The target is a HicA family toxin from a type II toxin-antitoxin system.

Target sequence: MANRNTLHSNKLDAFRKWLIKDGWTIEEPKGIWEVLRAKKAGRQNPLIVYQKMNKEHLSVLDRDIDVIKRFLQEK

Starting nanobody, numbered sequentially along the chain: QVQLVESGGGSVQAGGSLRLSCAASGKTSSIKIYGWFRQAPGKEREGVAALMIALDLLYYADSVKGRFTVSLDNAKNTVYLQMNSLKPEDTALYYCAADRSEDNANFTKGDGDYWGQGTQVTVSA

In silico complex, binder last:
Amino acid sequence: MANRNTLHSNKLDAFRKWLIKDGWTIEEPKGIWEVLRAKKAGRQNPLIVYQKMNKEHLSVLDRDIDVIKRFLQEK
Amino acid sequence: QVQLVESGGGSVQAGGSLRLSCAASGKTSSIKIYGWFRQAPGKEREGVAALMIALDLLYYADSVKGRFTVSLDNAKNTVYLQMNSLKPEDTALYYCAADRSEDNANFTKGDGDYWGQGTQVTVSA
Repeated sequence: MANRNTLHSNKLDAFRKWLIKDGWTIEEPKGIWEVLRAKKAGRQNPLIVYQKMNKEHLSVLDRDIDVIKRFLQEK
Repeated sequence: QVQLVESGGGSVQAGGSLRLSCAASGKTSSIKIYGWFRQAPGKEREGVAALMIALDLLYYADSVKGRFTVSLDNAKNTVYLQMNSLKPEDTALYYCAADRSEDNANFTKGDGDYWGQGTQVTVSA
């Protein structure tokens, strides 16, 4: 399966802005791999964007693929 | 619910290599992160390497980058630490640790759910 849970790092700022418009609250990243953290009312887990070491791609967990997909379709 | 058992520790001269193993048993499907830590006498325990299983994300402490490699044999539920070009300052008790959450920001600072008993690594000059 294609890696649909990834986002090019140059789209990070656009994704952050899109999340704010979509009703997410941005929080400070907290982990070694985290570059963006967001929460939204009604979701149990935050959306976390991770940066792979020595890579220009960002990743999310499988449970958050639909958010990446919607961002890419709507922007 | 998870037991971690380290092996492979020992004594080696500077420049040598050792491979540590950590066999996980029990509810291993709940584990999302594995890591290796070490504690030398009189120092705080420090994170050495970590692997986030879901996204194959790797972490290494600056002091070991290029010399140590963490890997996972998922079929055997065994995580390894290959230690090359060992130095006397690598002497420490090495622990395997695991965590059930990918969003545990403090894992490399020692906030893991499961811990092994440790295996001693001694590097002589």

Every structure and outcome here is a computed prediction, untested by experiment.

What happens when the binder changes leucine 58 to isoleucine, alanine 105 to leucine and threonine 108 to serine? The mutant ranks worse than the starting baseline. Originally, Leu58 in CDR2 makes a backbone hydrogen bond with target Trp33, while Ala105 and Thr108 in CDR3 meet target Lys30 and Ile32. The mutant's placement is too uncertain to reveal a cause.

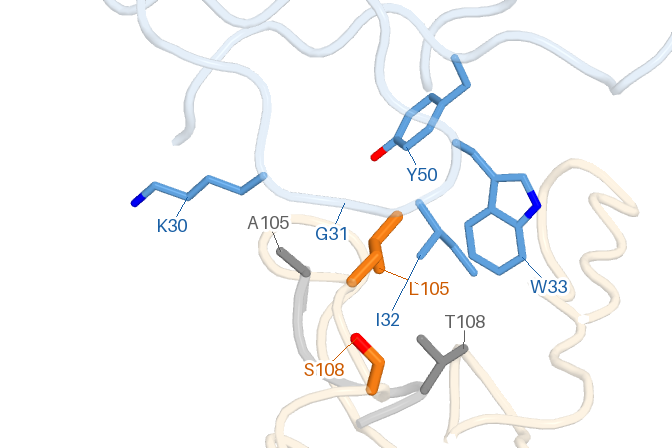
Binder Leu105 and Ser108 near target Lys30, Ile32 and Trp33, with old side chains gray, new ones orange and target residues blue. Dashes in these pictures mark polar contacts in a single prediction; only those that persist from model to model count as bonds in the text.

How does alanine 54 to valine fare in CDR2? It is predicted to be neutral, and the baseline stays. Both side chains only graze target Leu61, so the added bulk apparently finds little to do.

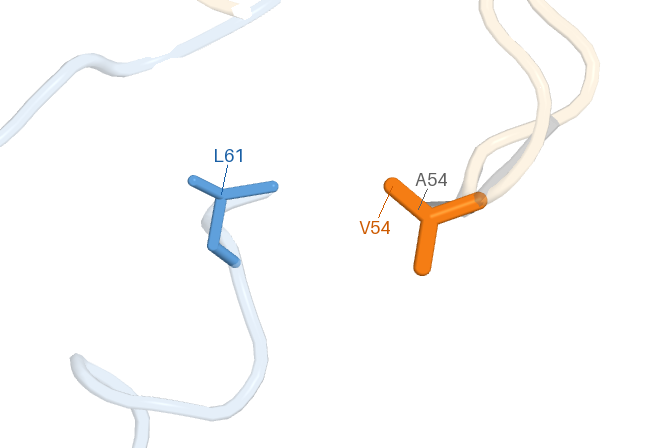
Alanine 54 to valine, beside target Leu61.

What about alanine 50 to glutamate, leucine 57 to asparagine and tyrosine 59 to histidine? Together they are predicted to weaken binding and are dropped. All three original CDR2 residues lie against target Trp33. No reliable pose emerges, but more polar side chains plausibly suit that large ring poorly.

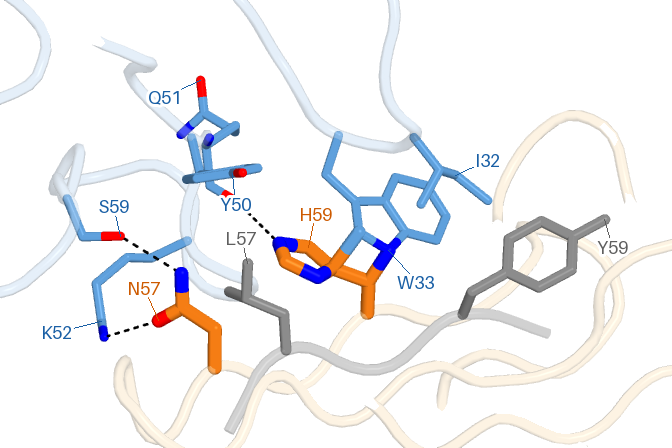
Binder Asn57 and His59 near target Ile32, Trp33, Tyr50 and Lys52.

What does alanine 105 to valine do alone? It is predicted to be tolerated. Valine keeps the contact with target Lys30 and reaches Gly31 too, but this brings no clear gain, so alanine stays.

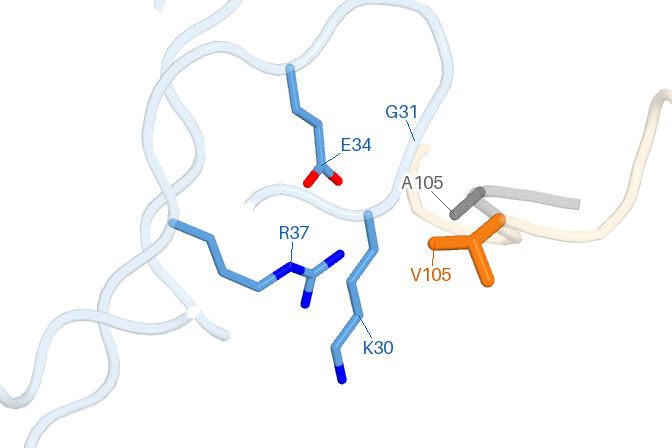
Alanine 105 to valine, near target Lys30 and Gly31.

And asparagine 104 to glycine, in CDR3? This mutant is a better predicted binder and becomes the baseline. Asparagine had no lasting contact, whereas glycine brushes target Gly31 and Ile32. Binder Glu102 gains a backbone hydrogen bond with target Tyr50, while binder Thr108 leaves target Ile32. Glycine's flexibility may let the loop settle more comfortably.

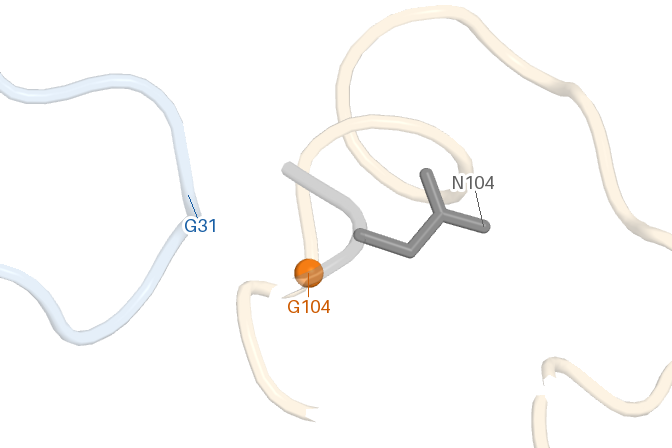
Asparagine 104 to glycine, near target Gly31.

What follows from leucine 58 to threonine, asparagine 106 to aspartate and phenylalanine 107 to proline? The set is predicted to be advantageous and is carried forward. Thr58 keeps the backbone bond with target Trp33. Asp106 newly meets target Ile32, and Pro107 touches both Ile32 and Trp33, where phenylalanine reached only Ile32.

Nearby, binder Asp103 settles against target Ile48, Gly104 hydrogen-bonds through its backbone to target Glu34, and Ala105 pairs backbones with target Ile32. Binder Glu102 loses its new bond, and Ile33 and Ala50 ease off target Trp33. CDR3 seems to fit better overall, though no single change can take the credit.

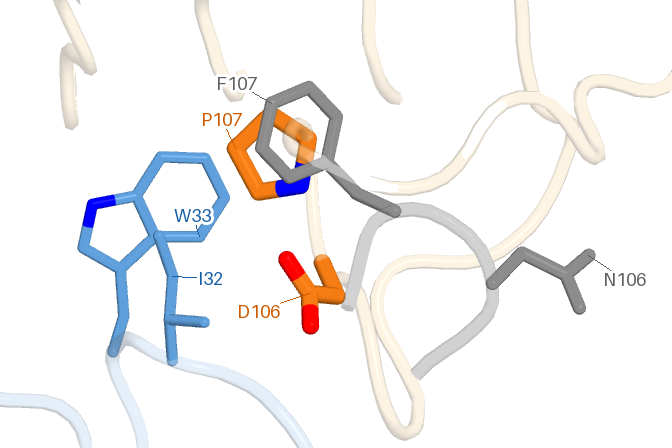
Binder Asp106 and Pro107 beside target Ile32 and Trp33.

How do methionine 52 to phenylalanine, glycine 104 to tyrosine and alanine 105 to glutamine compare? They rank far worse and are discarded. In the baseline, Met52 contacts target Trp33 and Tyr50, while Gly104 and Ala105 hold the target loop through their backbones. Larger side chains may crowd this close approach, although no dependable pose shows it.

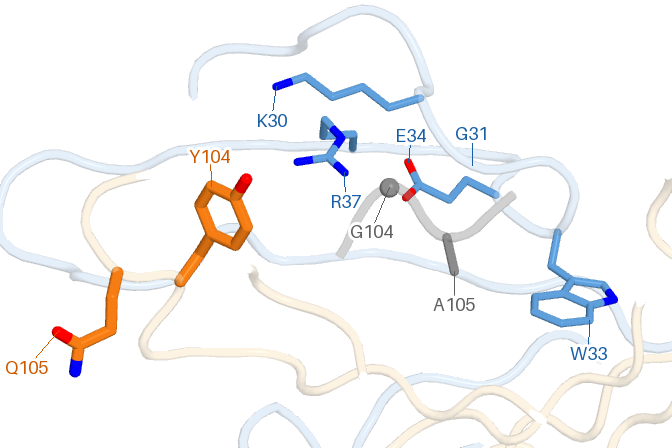
Binder Tyr104 and Gln105, overlaid on the baseline pose near target Lys30, Trp33 and Glu34.

What comes of isoleucine 33 to valine, aspartate 56 to glycine and tyrosine 59 to proline? The combination is predicted to be severely damaging, and the baseline holds. Ile33 in CDR1 and Asp56 in CDR2 only skim the target, but Tyr59 rests on target Ile32 and Trp33. With the mutant's position unresolved, proline is a reasonable suspect, since it removes that ring and constrains the backbone.

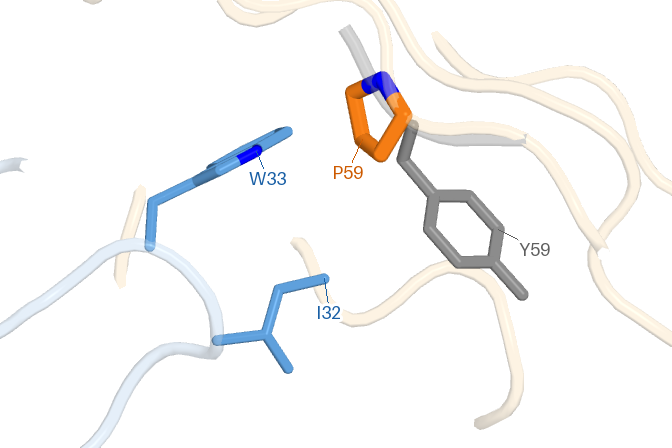
Tyrosine 59 to proline, overlaid on the baseline pose beside target Ile32 and Trp33.

What is the effect of aspartate 103 to glutamate, proline 107 to leucine and threonine 108 to asparagine? This is a much poorer predicted binder, and it is set aside. Glu103 preserves aspartate's salt bridge with target Arg37 and its contact with Ile48. However, Leu107 loses target Trp33 and scarcely reaches Ile32, which binder Asp106 also leaves. Position 108 stays out of contact. CDR3's hold appears looser, even though binder Ile33 and Ala50 regain target Trp33.

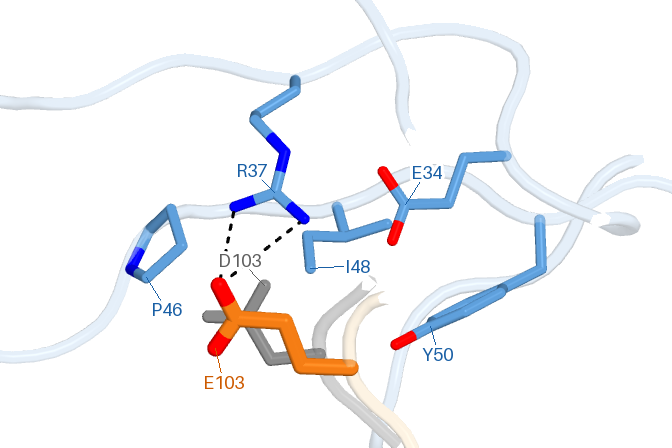
Aspartate 103 to glutamate, near target Glu34, Arg37 and Ile48.

What if the changes are leucine 57 to arginine, aspartate 103 to glutamine and glycine 104 to arginine? They are predicted to weaken binding greatly and are not kept. Leu57 had nestled against target Trp33, Tyr50 and Lys52. No trustworthy pose results, but removing the acid and adding arginines near target Arg37 and Lys52 could replace attraction with repulsion.

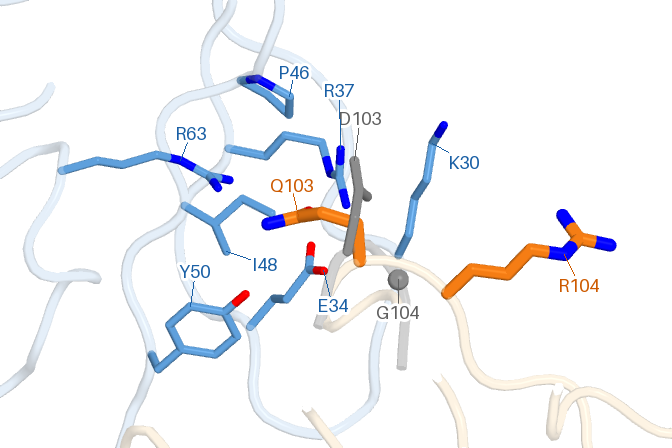
Binder Gln103 and Arg104, overlaid on the baseline pose near target Glu34, Arg37 and Ile48.

Where do isoleucine 33 to valine, aspartate 99 to tyrosine and alanine 105 to valine lead? They are predicted to be beneficial and form the new baseline. Val33 sits against target Trp33, which isoleucine only grazed, and binder Ala50 regains that ring. Val105 retains alanine's contact with target Trp33 and backbone bond with Ile32, while position 99 in CDR3 has no persistent contact either way. Snugger packing around the tryptophan may explain the shared gain.

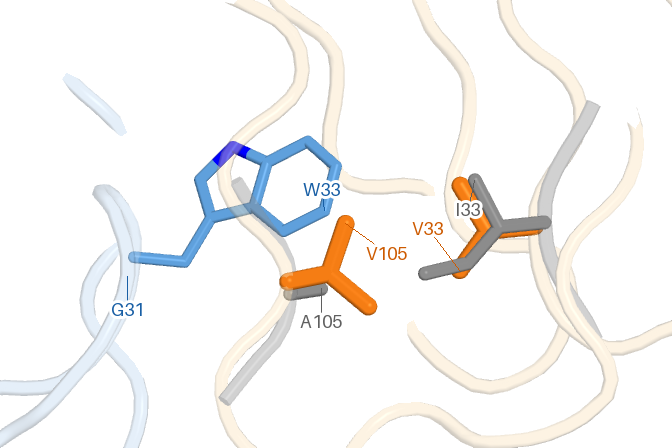
Binder Val33 and Val105 near target Gly31 and Trp33.

How does the binder respond to leucine 57 to tyrosine, glutamate 102 to aspartate and aspartate 106 to valine? It ranks far worse, so the baseline stands. There, Glu102 touches target Leu61 and again has its backbone bond with Tyr50, and Asp106 meets target Ile32. Tyrosine might be too bulky for Leu57's place by target Trp33, but without a credible pose the cause remains open.

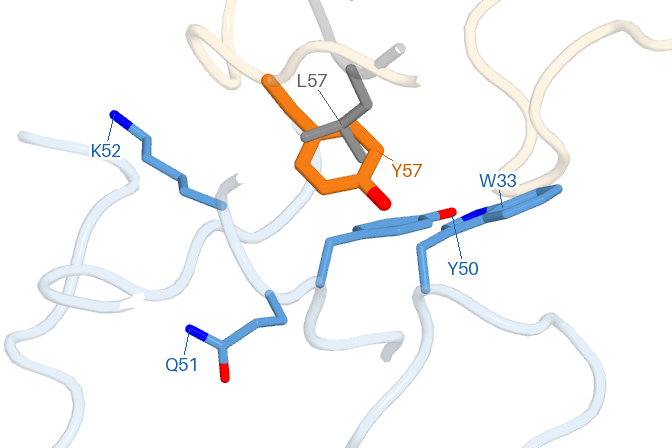
Leucine 57 to tyrosine, near target Trp33, Tyr50 and Lys52.

What does leucine 55 to phenylalanine do in CDR2? It is predicted to be deleterious, and leucine stays. Both residues contact target Tyr50, Ser59, Val60 and Leu61, and binder Glu102 even adds packing against target Tyr50. The contacts do not explain the loss; perhaps branched leucine fits this patch better than a flat ring.

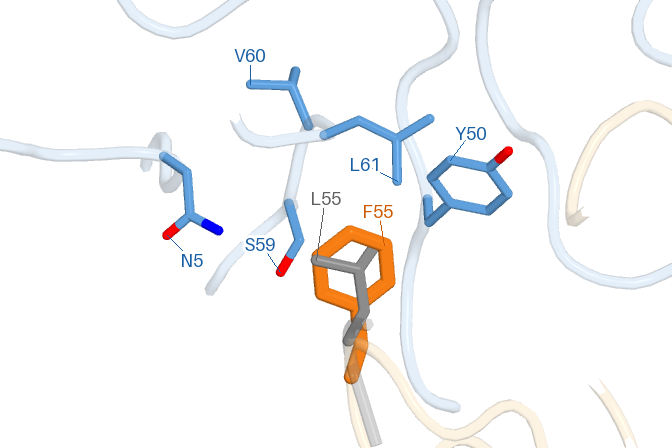
Leucine 55 to phenylalanine, against target Tyr50, Ser59, Val60 and Leu61.

What about arginine 100 to leucine, proline 107 to leucine and threonine 108 to asparagine? These are predicted to be tolerated, leaving the baseline unchanged. Positions 100 and 108 make no stable contact before or after, and Leu107 again gives up target Trp33 and merely brushes Ile32. This casts suspicion on Glu103 in the earlier mutant that shared Leu107 and Asn108, although the backgrounds differ.

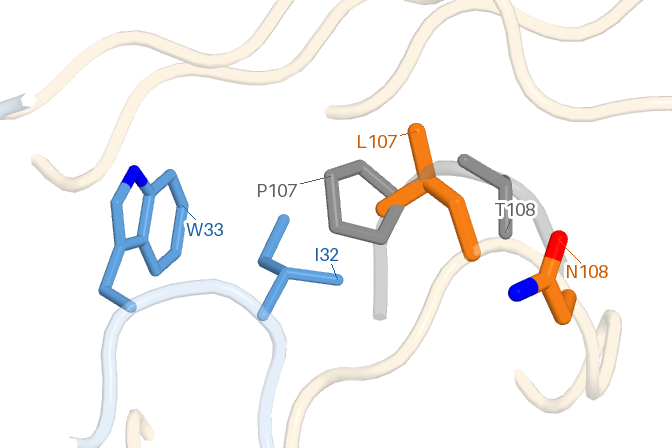
Binder Leu107 and Asn108 near target Ile32 and Trp33.

How does glycine 112 to proline fare in CDR3? It is predicted to be neutral and is not adopted. Neither residue engages the target, and binder Pro107 slips off target Trp33 at no evident cost.

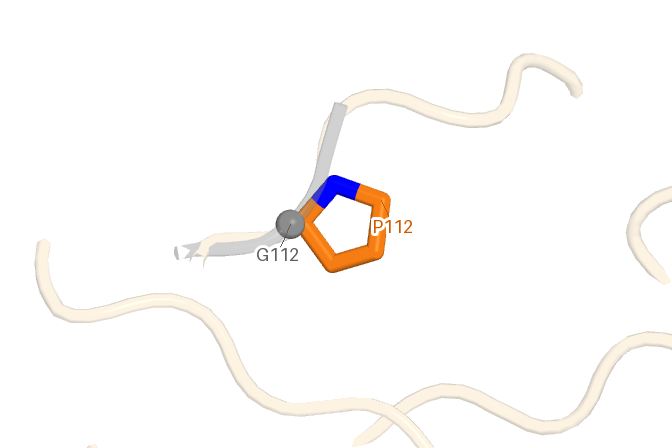
Glycine 112 to proline, with no target residue close enough to draw.

What results from leucine 57 to glutamate, tyrosine 59 to arginine and aspartate 103 to tryptophan? The mutant is a far poorer predicted binder and is rejected. It cannot be placed with confidence, but it puts charges where Leu57 and Tyr59 covered target Trp33 and removes the acid that paired with target Arg37. Either could be costly.

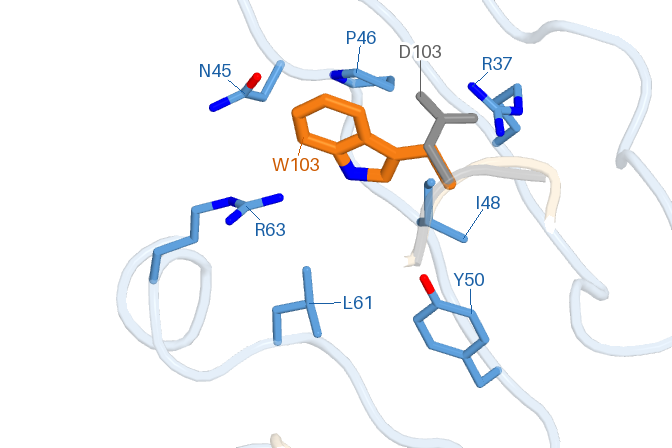
Aspartate 103 to tryptophan, near target Arg37, Pro46 and Ile48.

The best design is therefore the baseline carrying Val33, Thr58, Tyr99, Gly104, Val105, Asp106 and Pro107. It ranks far better than the start, with moderate confidence in its predicted interface.

Final sequence: QVQLVESGGGSVQAGGSLRLSCAASGKTSSIKVYGWFRQAPGKEREGVAALMIALDLTYYADSVKGRFTVSLDNAKNTVYLQMNSLKPEDTALYYCAAYRSEDGVDPTKGDGDYWGQGTQVTVSA

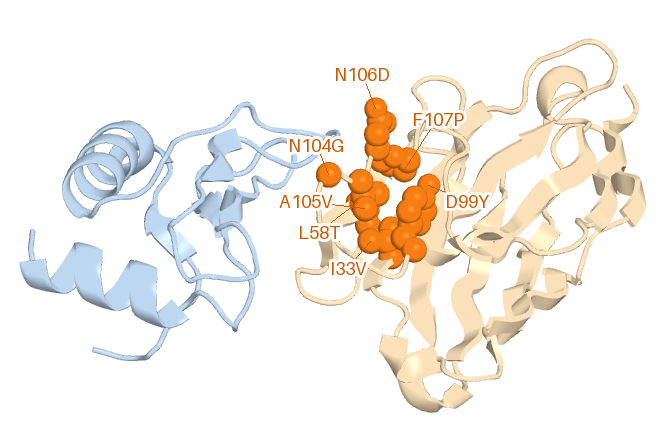
The final complex, with the target pale blue, the binder pale orange and side chains that differ from the start as orange spheres.

The predictions favor a largely nonpolar cradle for target Trp33, built from binder Val33, Ala50, Met52, Leu57, Tyr59 and Val105, with a backbone hydrogen bond at position 58. They prefer leucine to phenylalanine at binder position 55, against target Tyr50 and Ser59 to Leu61.

In CDR3, they favor glycine at 104 and a modest side chain at 105, whose backbones bond with target Glu34 and Ile32. Binder Glu102 meets target Tyr50 and Leu61, and Asp103 supplies a short acid for target Arg37, despite the like charge of nearby Glu34. Binder Asp106 and Pro107 cover target Ile32, though the proline appears replaceable.

The predictions discourage polar or charged replacements at binder positions 50, 57 and 59, bulk at 104 and replacing Asp103, although these lessons come from combined changes. The changes tried at binder positions 54, 100 and 112, which have little or no contact, show no clear predicted benefit.